# Antibody variants against ribosomal protein bL21

Target, large ribosomal subunit protein bL21: MFAIVKIAGQQFRVQKDQTLFVPRVSGNAGDALEFNDVLLTNSDGKLSIGDAANAVIKAEIVGHVQGDKVIAFKMKRRKGFRKKHGHRTQYSQIKITGISGEKN

Starting antibody Fv, with heavy chain (HC) and light chain (LC) each numbered sequentially: VH: QVQLVQSGAEVKKPGASVKVSCKASGYTFTLYFMNWVRQAPGQGLEWMGEIVIILDILYYDEKFQGRVTMTRDTSISTAYMELSRLRSDDTAVYYCARASLRDFGPIDYWGQGTTVTVSS VL: DIQMTQSPSFLSASVGDRVTITCRASQSVSDSLAWYQQKPEKAPKRLIYKISSLASGVPSRFSGSGSGTEFTLTISSLQPEDFATYYCQQDLNYPWTFGQGTKLEIK

The predicted pose of the binder on its target:
Amino acid sequence: MFAIVKIAGQQFRVQKDQTLFVPRVSGNAGDALEFNDVLLTNSDGKLSIGDAANAVIKAEIVGHVQGDKVIAFKMKRRKGFRKKHGHRTQYSQIKITGISGEKN
Amino acid sequence: QVQLVQSGAEVKKPGASVKVSCKASGYTFTLYFMNWVRQAPGQGLEWMGEIVIILDILYYDEKFQGRVTMTRDTSISTAYMELSRLRSDDTAVYYCARASLRDFGPIDYWGQGTTVTVSS
Amino acid sequence: DIQMTQSPSFLSASVGDRVTITCRASQSVSDSLAWYQQKPEKAPKRLIYKISSLASGVPSRFSGSGSGTEFTLTISSLQPEDFATYYCQQDLNYPWTFGQGTKLEIK
Repeated sequence: MFAIVKIAGQQFRVQKDQTLFVPRVSGNAGDALEFNDVLLTNSDGKLSIGDAANAVIKAEIVGHVQGDKVIAFKMKRRKGFRKKHGHRTQYSQIKITGISGEKN
Repeated sequence: QVQLVQSGAEVKKPGASVKVSCKASGYTFTLYFMNWVRQAPGQGLEWMGEIVIILDILYYDEKFQGRVTMTRDTSISTAYMELSRLRSDDTAVYYCARASLRDFGPIDYWGQGTTVTVSS
Repeated sequence: DIQMTQSPSFLSASVGDRVTITCRASQSVSDSLAWYQQKPEKAPKRLIYKISSLASGVPSRFSGSGSGTEFTLTISSLQPEDFATYYCQQDLNYPWTFGQGTKLEIK
């Protein structure tokens, strides 16, 4: 089972046990997170989108990092104020612990 | 029968762009994802990115950021990959490849490949 | 990025042999592991997904095993049509990555 979830304005494809970098979220390593803005789910080959994609994504914060090597959904139409030297984008690494509606 | 038919071979100069098409048939195009994978001569497979057809959402390897665009036209069941600012090390066979929804994750059908040669 | 390392890079074997190819991930990929076969000048073909599930139309002489970071592809009795390059792939974390390949040649 996997889902596409919106986190901080970006869309991520997620599945159980995956680790990924997302825009910095509040909390400390070990804290549990839930995300509800699900755009798409796939369960046993059945694709659900929009209102039918009613799932909850459970995750845990692994840690927080600055980085330029984070692989995530990246759709940039333009840059606003460009970043200055000495600063990097803030990210959180999270681990997906479950997706509601997941089947055995 | 699932088929992915790609556009023909291309020869390009450094700095140019190439756009490869991939026409799908034999399945409901919008209910699957499309991947792009390339293979340089004598080398292994390199994943470039994935487009979620129904949502028009892209995931790609950061090494291609700013150079790769993946699009689709659902009215003709066709996916596209465009790579800009070509370099000689972009010489490769480019594959479109459908991601299976039933089997999780991996590619289940591949296009025949499109050879792109970048030379001065 | 999760690095996938295959061993061996080249393998020479005879028809009828049992062949084992290994794939090691730089970090756990859970069960998100697939195997592909590629013959010269052809597109790859999926053999195995989810570590051990055979893709449709793949002969039962192919099998997969492993967990977490170490995986194997086994061909129980090598046939002439099995001489090809084999790739493992993880699809747990982006970017999805392939092993460097194992070329299996006839002895």

Every structure and binding outcome here is computed, not measured.

## LC S32->N and LC L92->F

Do these mutations make the starting antibody a weaker binder?

Prediction: No, a stronger one, and it becomes the current lead. LC N32 hydrogen-bonds to target Q15, which the shorter serine only grazes. LC F92 still rests against target Q15 and Q18, and LC N93 gains a hydrogen bond to the latter. The gains appear to outweigh lost contacts with target D17, though neither mutation can be credited alone.

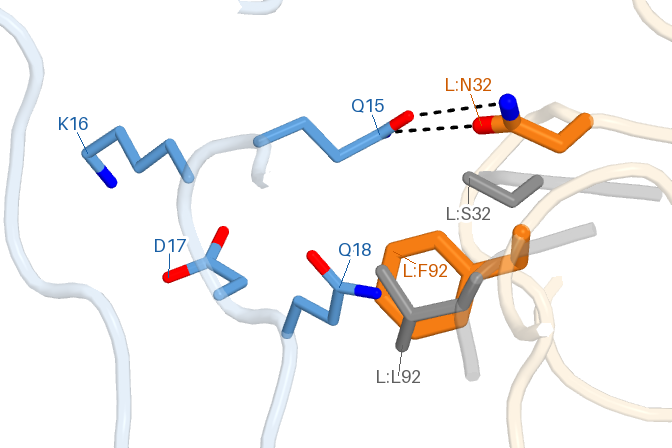
LC L92->F and LC S32->N near target Q15, D17 and Q18, with old side chains gray, new ones orange and target residues blue. Only one of the repeated predictions is pictured each time, with dashes for its possible hydrogen bonds; the discussion ignores those that don't recur across predictions.

## HC R102->N and LC N32->D

Would this pair bind any differently from the current lead?

Prediction: Yes, far more weakly, with no reliable bound structure. In the lead, HC R102 skims target D44 and G45, while LC N32 bonds to target Q15. Aspartate cannot donate that hydrogen bond as asparagine can, which may contribute.

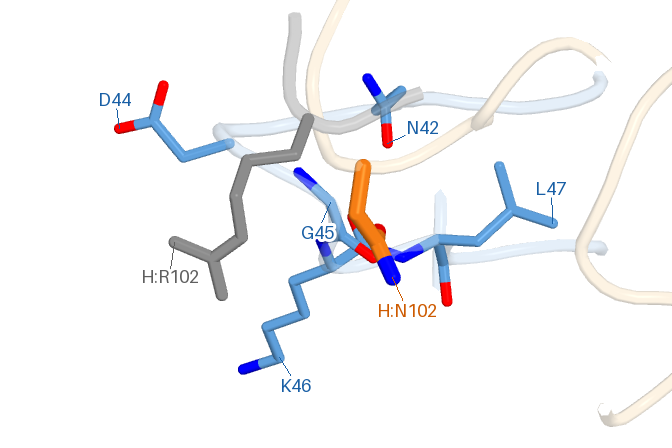
HC R102->N laid onto the earlier design's pose, near target N42, D44 and G45.

## HC D56->F and LC F92->E

Is this variant a stronger binder?

Prediction: No, it is much weaker. HC position 56 makes no lasting target contact with either side chain. LC E92 bonds to target Q18 through its own backbone but lacks the ring's packing on target Q15 and Q18, probably the costlier change.

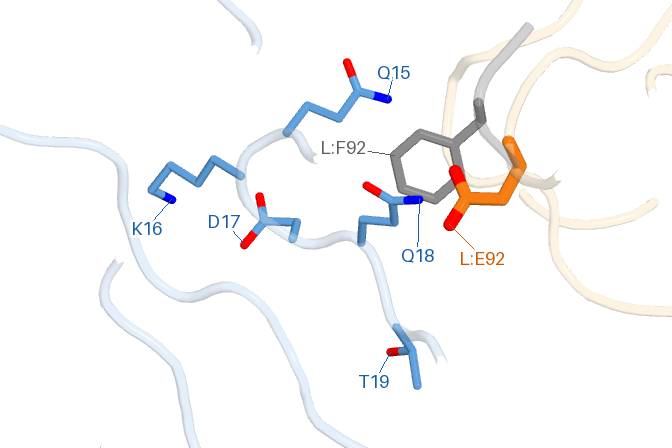
LC F92->E beside target residues Q15 through T19.

## HC L58->D and LC Y94->D

Do two new aspartates weaken binding?

Prediction: Yes, greatly, and the complex cannot be modelled with confidence. In the lead, HC L58 only brushes target K74, M75 and K76, whereas LC Y94 lies against target R13 and F73. A negative charge apparently cannot replace that ring, even beside an arginine.

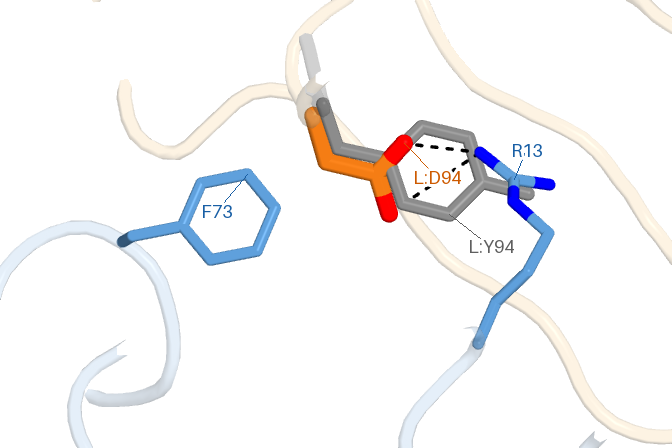
LC Y94->D with target R13 and F73.

## LC F92->T and LC Y94->Q

Would these mutations change how the antibody binds?

Prediction: Yes, it binds far more weakly, and no dependable pose emerges. The variant removes both the ring against target Q15 and Q18 and the ring against target R13 and F73. Smaller polar side chains probably cannot cover those surfaces.

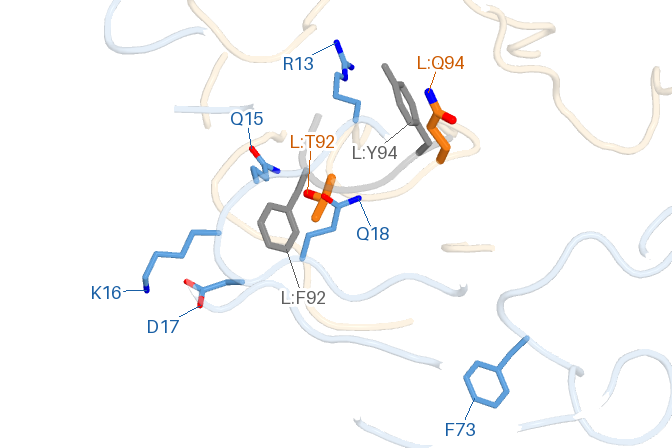
LC F92->T and LC Y94->Q with target R13, Q15, Q18 and F73.

## LC N32->S and LC Y94->S

Is the double-serine variant a stronger binder?

Prediction: No, it is weaker. LC S32 loses the hydrogen bond to target Q15, and LC S94 has no steady hold on the target. A new salt bridge between HC E50 and target R13 does not appear to compensate.

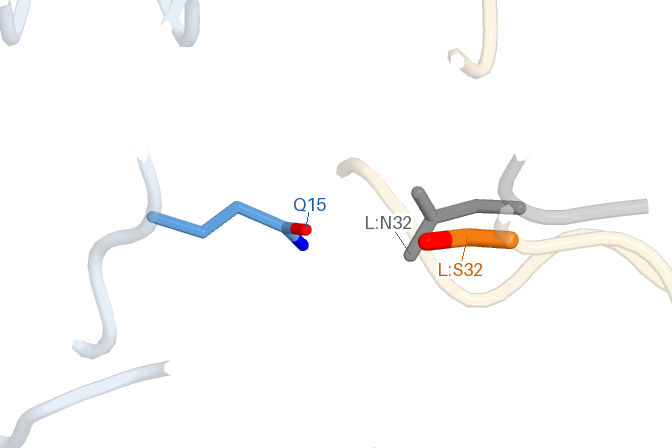
LC N32->S beside target Q15.

## HC L31->D and HC R102->A

Does this pair make the antibody a weaker binder?

Prediction: No, binding is about unchanged, and the lead stays. Before and after, HC position 31 only grazes target L47, and HC position 102 only grazes target D44 and G45. Such peripheral side chains seem to tolerate a change of charge.

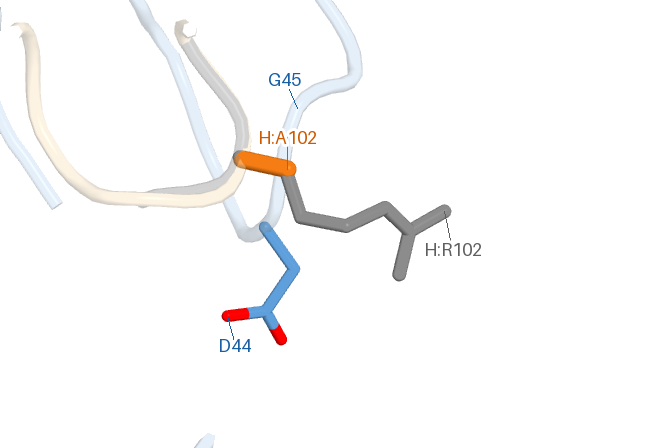
HC R102->A near target D44 and G45.

## HC L31->I and HC L55->F

Would these hydrophobic swaps leave binding any different?

Prediction: Yes, much weaker. HC I31 now sits against target L47, and HC F55 reaches target I49 as well as leucine's partners, target L39 and L40. These added contacts do not explain the loss. HC F33 trades target L40 for I4, however, so the new ring may disturb neighboring packing.

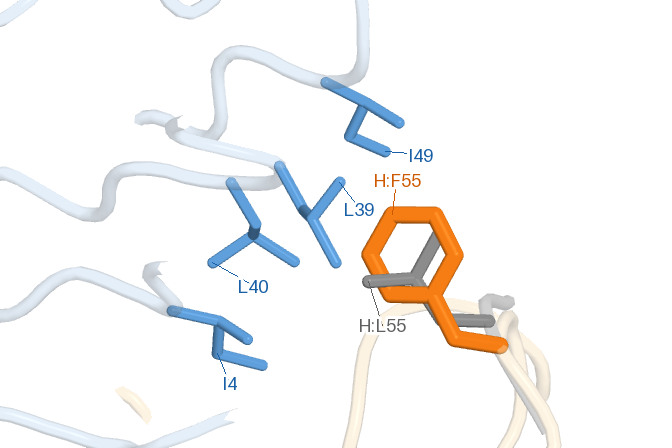
HC L55->F among target I4, L39, L40 and I49.

## HC F33->A and LC F92->Y

Is this variant stronger than the current lead?

Prediction: No, it is a weaker binder. HC A33 gives up the hydrophobic contact with target F2 and L40. LC Y92 hydrogen-bonds to target Q18 and T19 but leaves Q15. The pose shifts, and LC W96 loses target R13. Removing the HC ring plausibly unsettles the interface, though the tyrosine may share responsibility.

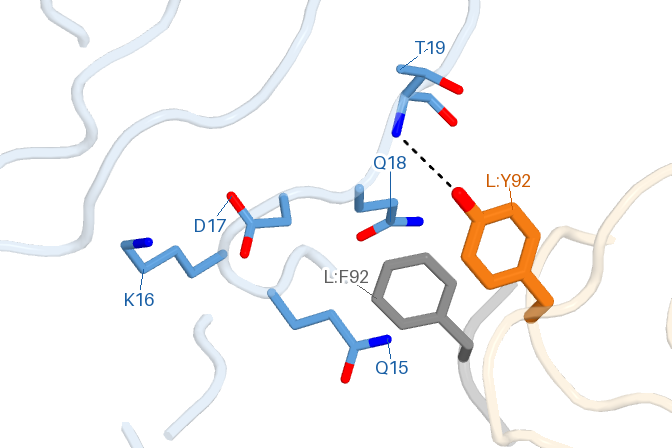
LC F92->Y beside target residues Q15 through T19.

## HC R102->F and HC F104->G

Do these CDR-H3 mutations weaken binding?

Prediction: No, it stays about the same, and neither is kept. HC F102 leans on target G45, which arginine only brushes. HC F104 has just glancing contact with target M1 and R13, so little seems lost with glycine, which still grazes the latter.

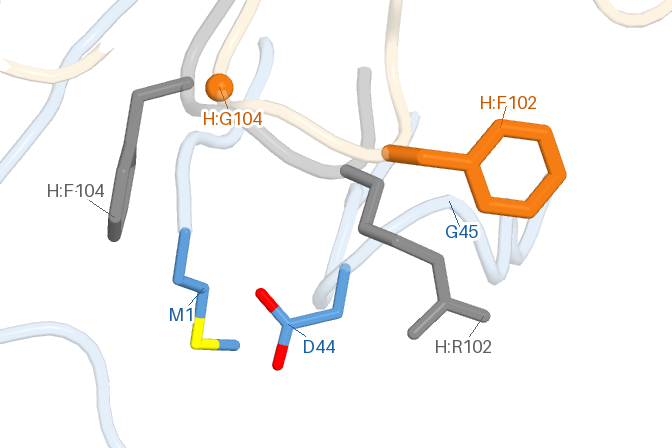
HC R102->F and HC F104->G with target M1, D44 and G45.

## HC F104->D and LC N32->S

Would this variant bind any differently from the current lead?

Prediction: Yes, more strongly, and both mutations carry forward. Where phenylalanine hardly engages, HC D104 hydrogen-bonds to the backbone of target M1, to target N42 and, through its own backbone, to target R13. LC S32 loses its bond to target Q15, but the LC F92 backbone gains one. The aspartate's polar network is the likelier source of the gain, although it is not tested alone.

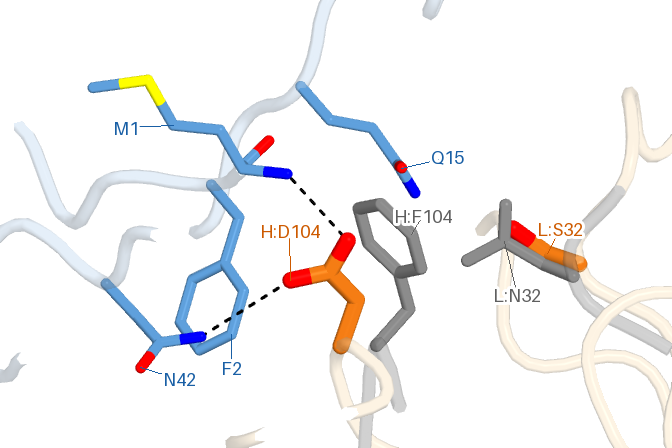
HC F104->D and LC N32->S with target M1, F2, Q15 and N42.

## HC L55->R and LC Y94->D

Is the variant with these charged residues a stronger binder?

Prediction: No, it is far weaker, with no trustworthy pose. Arginine puts a charge where HC L55 meets the hydrophobic target L39 and L40, and aspartate removes the LC ring from target R13. Either could account for the loss.

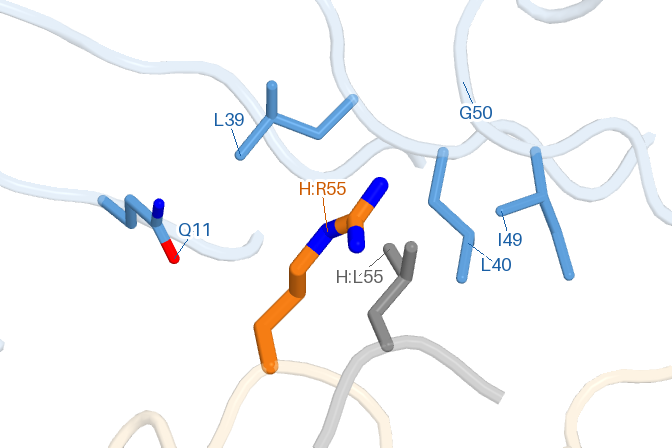
HC L55->R near target Q11, L39, L40 and I49.

## HC L58->K and LC S32->N

Do these mutations make a weaker binder?

Prediction: No, a stronger one, which becomes the current lead. LC N32 restores its hydrogen bond to target Q15, while the LC F92 backbone loses its own. HC L58 skims target K74 and M75, whereas lysine makes no persistent contact. This exchange does not clearly explain the gain.

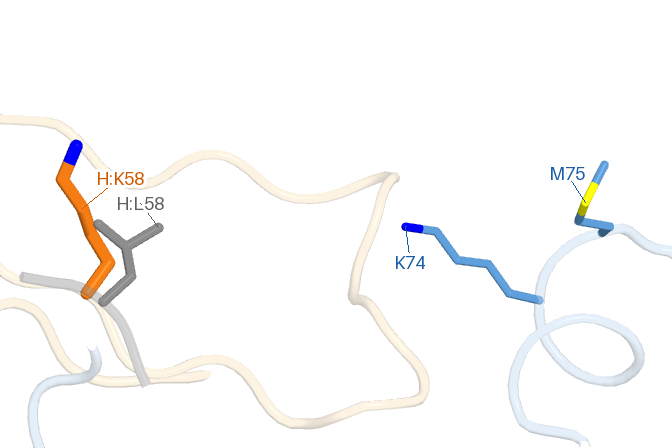
HC L58->K near target K74 and M75.

## HC Y59->S and HC L101->H

Would this pair alter binding?

Prediction: Yes, it becomes much weaker. HC S59 loses tyrosine's packing on target Q11 and its hydrogen bond to that residue's backbone. HC H101 still contacts target N42, G45 and L47 but loses leucine's contact with target F2. Both losses may matter.

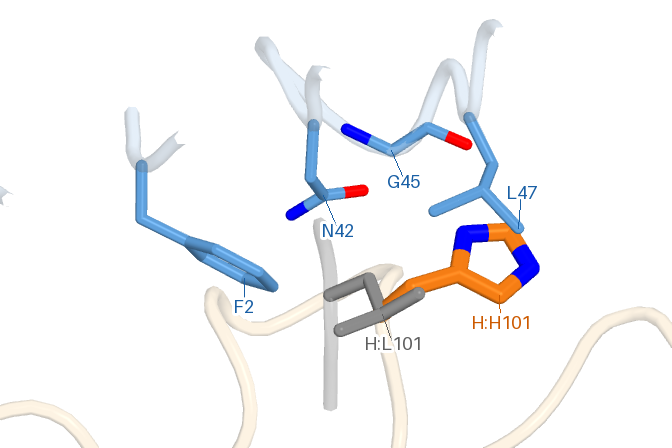
HC L101->H among target F2, N42, G45 and L47.

## HC L101->Y and LC F92->K

Is this variant a stronger binder than the current lead?

Prediction: No, it is far weaker. HC Y101 keeps the packing on target F2 and L47 but loses the backbone bond with target G45, perhaps because of its bulk. LC K92 bonds to the backbone of target K16, yet gives up phenylalanine's packing on target Q15 and its backbone bond to target Q18.

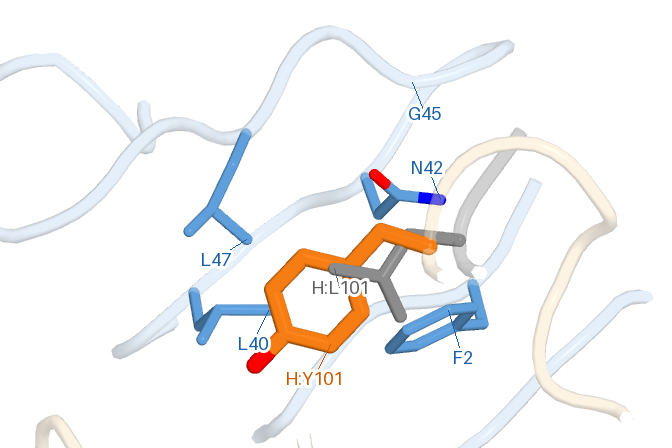
HC L101->Y among target F2, L40, N42, G45 and L47.

## HC L55->F and HC D104->S

Does this pair weaken binding?

Prediction: Yes, by a large margin. HC S104 only grazes target M1 and R13, where aspartate makes hydrogen bonds. HC F55 again adds contact with target I49, and HC F33 again meets target I4. Both variants carrying HC F55 fare poorly, suggesting that the ring fits less well than leucine.

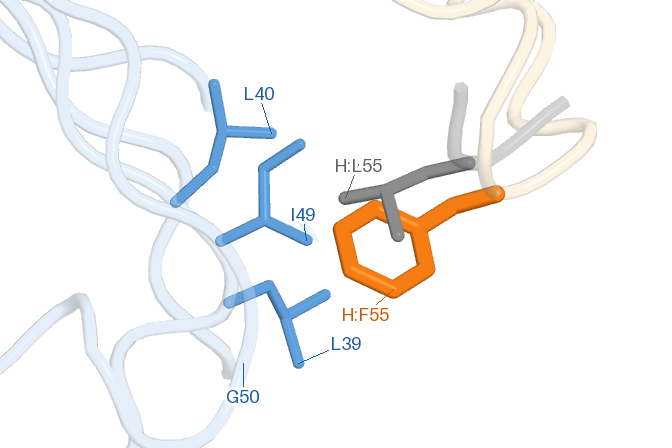
HC L55->F with target L39, L40, I49 and G50.

## Which design ranks highest?

The best design carries HC L58->K, HC F104->D, LC S32->N and LC L92->F. It is predicted to bind far more strongly than the start, and its interface is modelled with confidence.

Its sequence: VH: QVQLVQSGAEVKKPGASVKVSCKASGYTFTLYFMNWVRQAPGQGLEWMGEIVIILDIKYYDEKFQGRVTMTRDTSISTAYMELSRLRSDDTAVYYCARASLRDDGPIDYWGQGTTVTVSS VL: DIQMTQSPSFLSASVGDRVTITCRASQSVSDNLAWYQQKPEKAPKRLIYKISSLASGVPSRFSGSGSGTEFTLTISSLQPEDFATYYCQQDFNYPWTFGQGTKLEIK

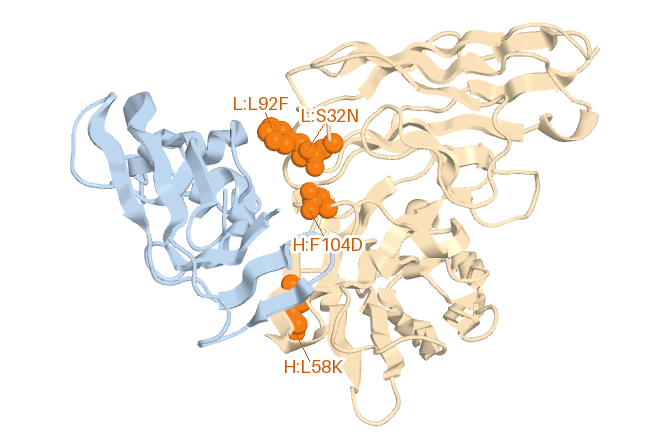
The whole final complex, with the target pale blue, the binder pale orange and side chains that differ from the start as orange spheres.

## What does bL21 want from a binder?

Because mutations come in pairs, preferences at single positions are inferences.

On the target's hydrophobic strands, the predictions favor nonpolar side chains of matching size: HC F33 against target F2 and L40, HC L55 against target L39 and L40, and HC L101 against target F2 and L47. Over the target's long polar side chains they favor aromatic rings, with HC Y59 on target Q11, LC F92 on target Q15 and Q18, and LC Y94 and W96 on target R13.

They also favor a short hydrogen-bond acceptor, HC D104, by the backbone of target M1. LC N32 offers a bond to target Q15, although serine there also appears in an improved variant. HC positions 31 and 102 seem more permissive.

The predictions argue against replacing the interface rings with small or charged residues, and against bulky or polar substitutes for HC L55 and L101. Extra contacts alone do not ensure stronger predicted binding.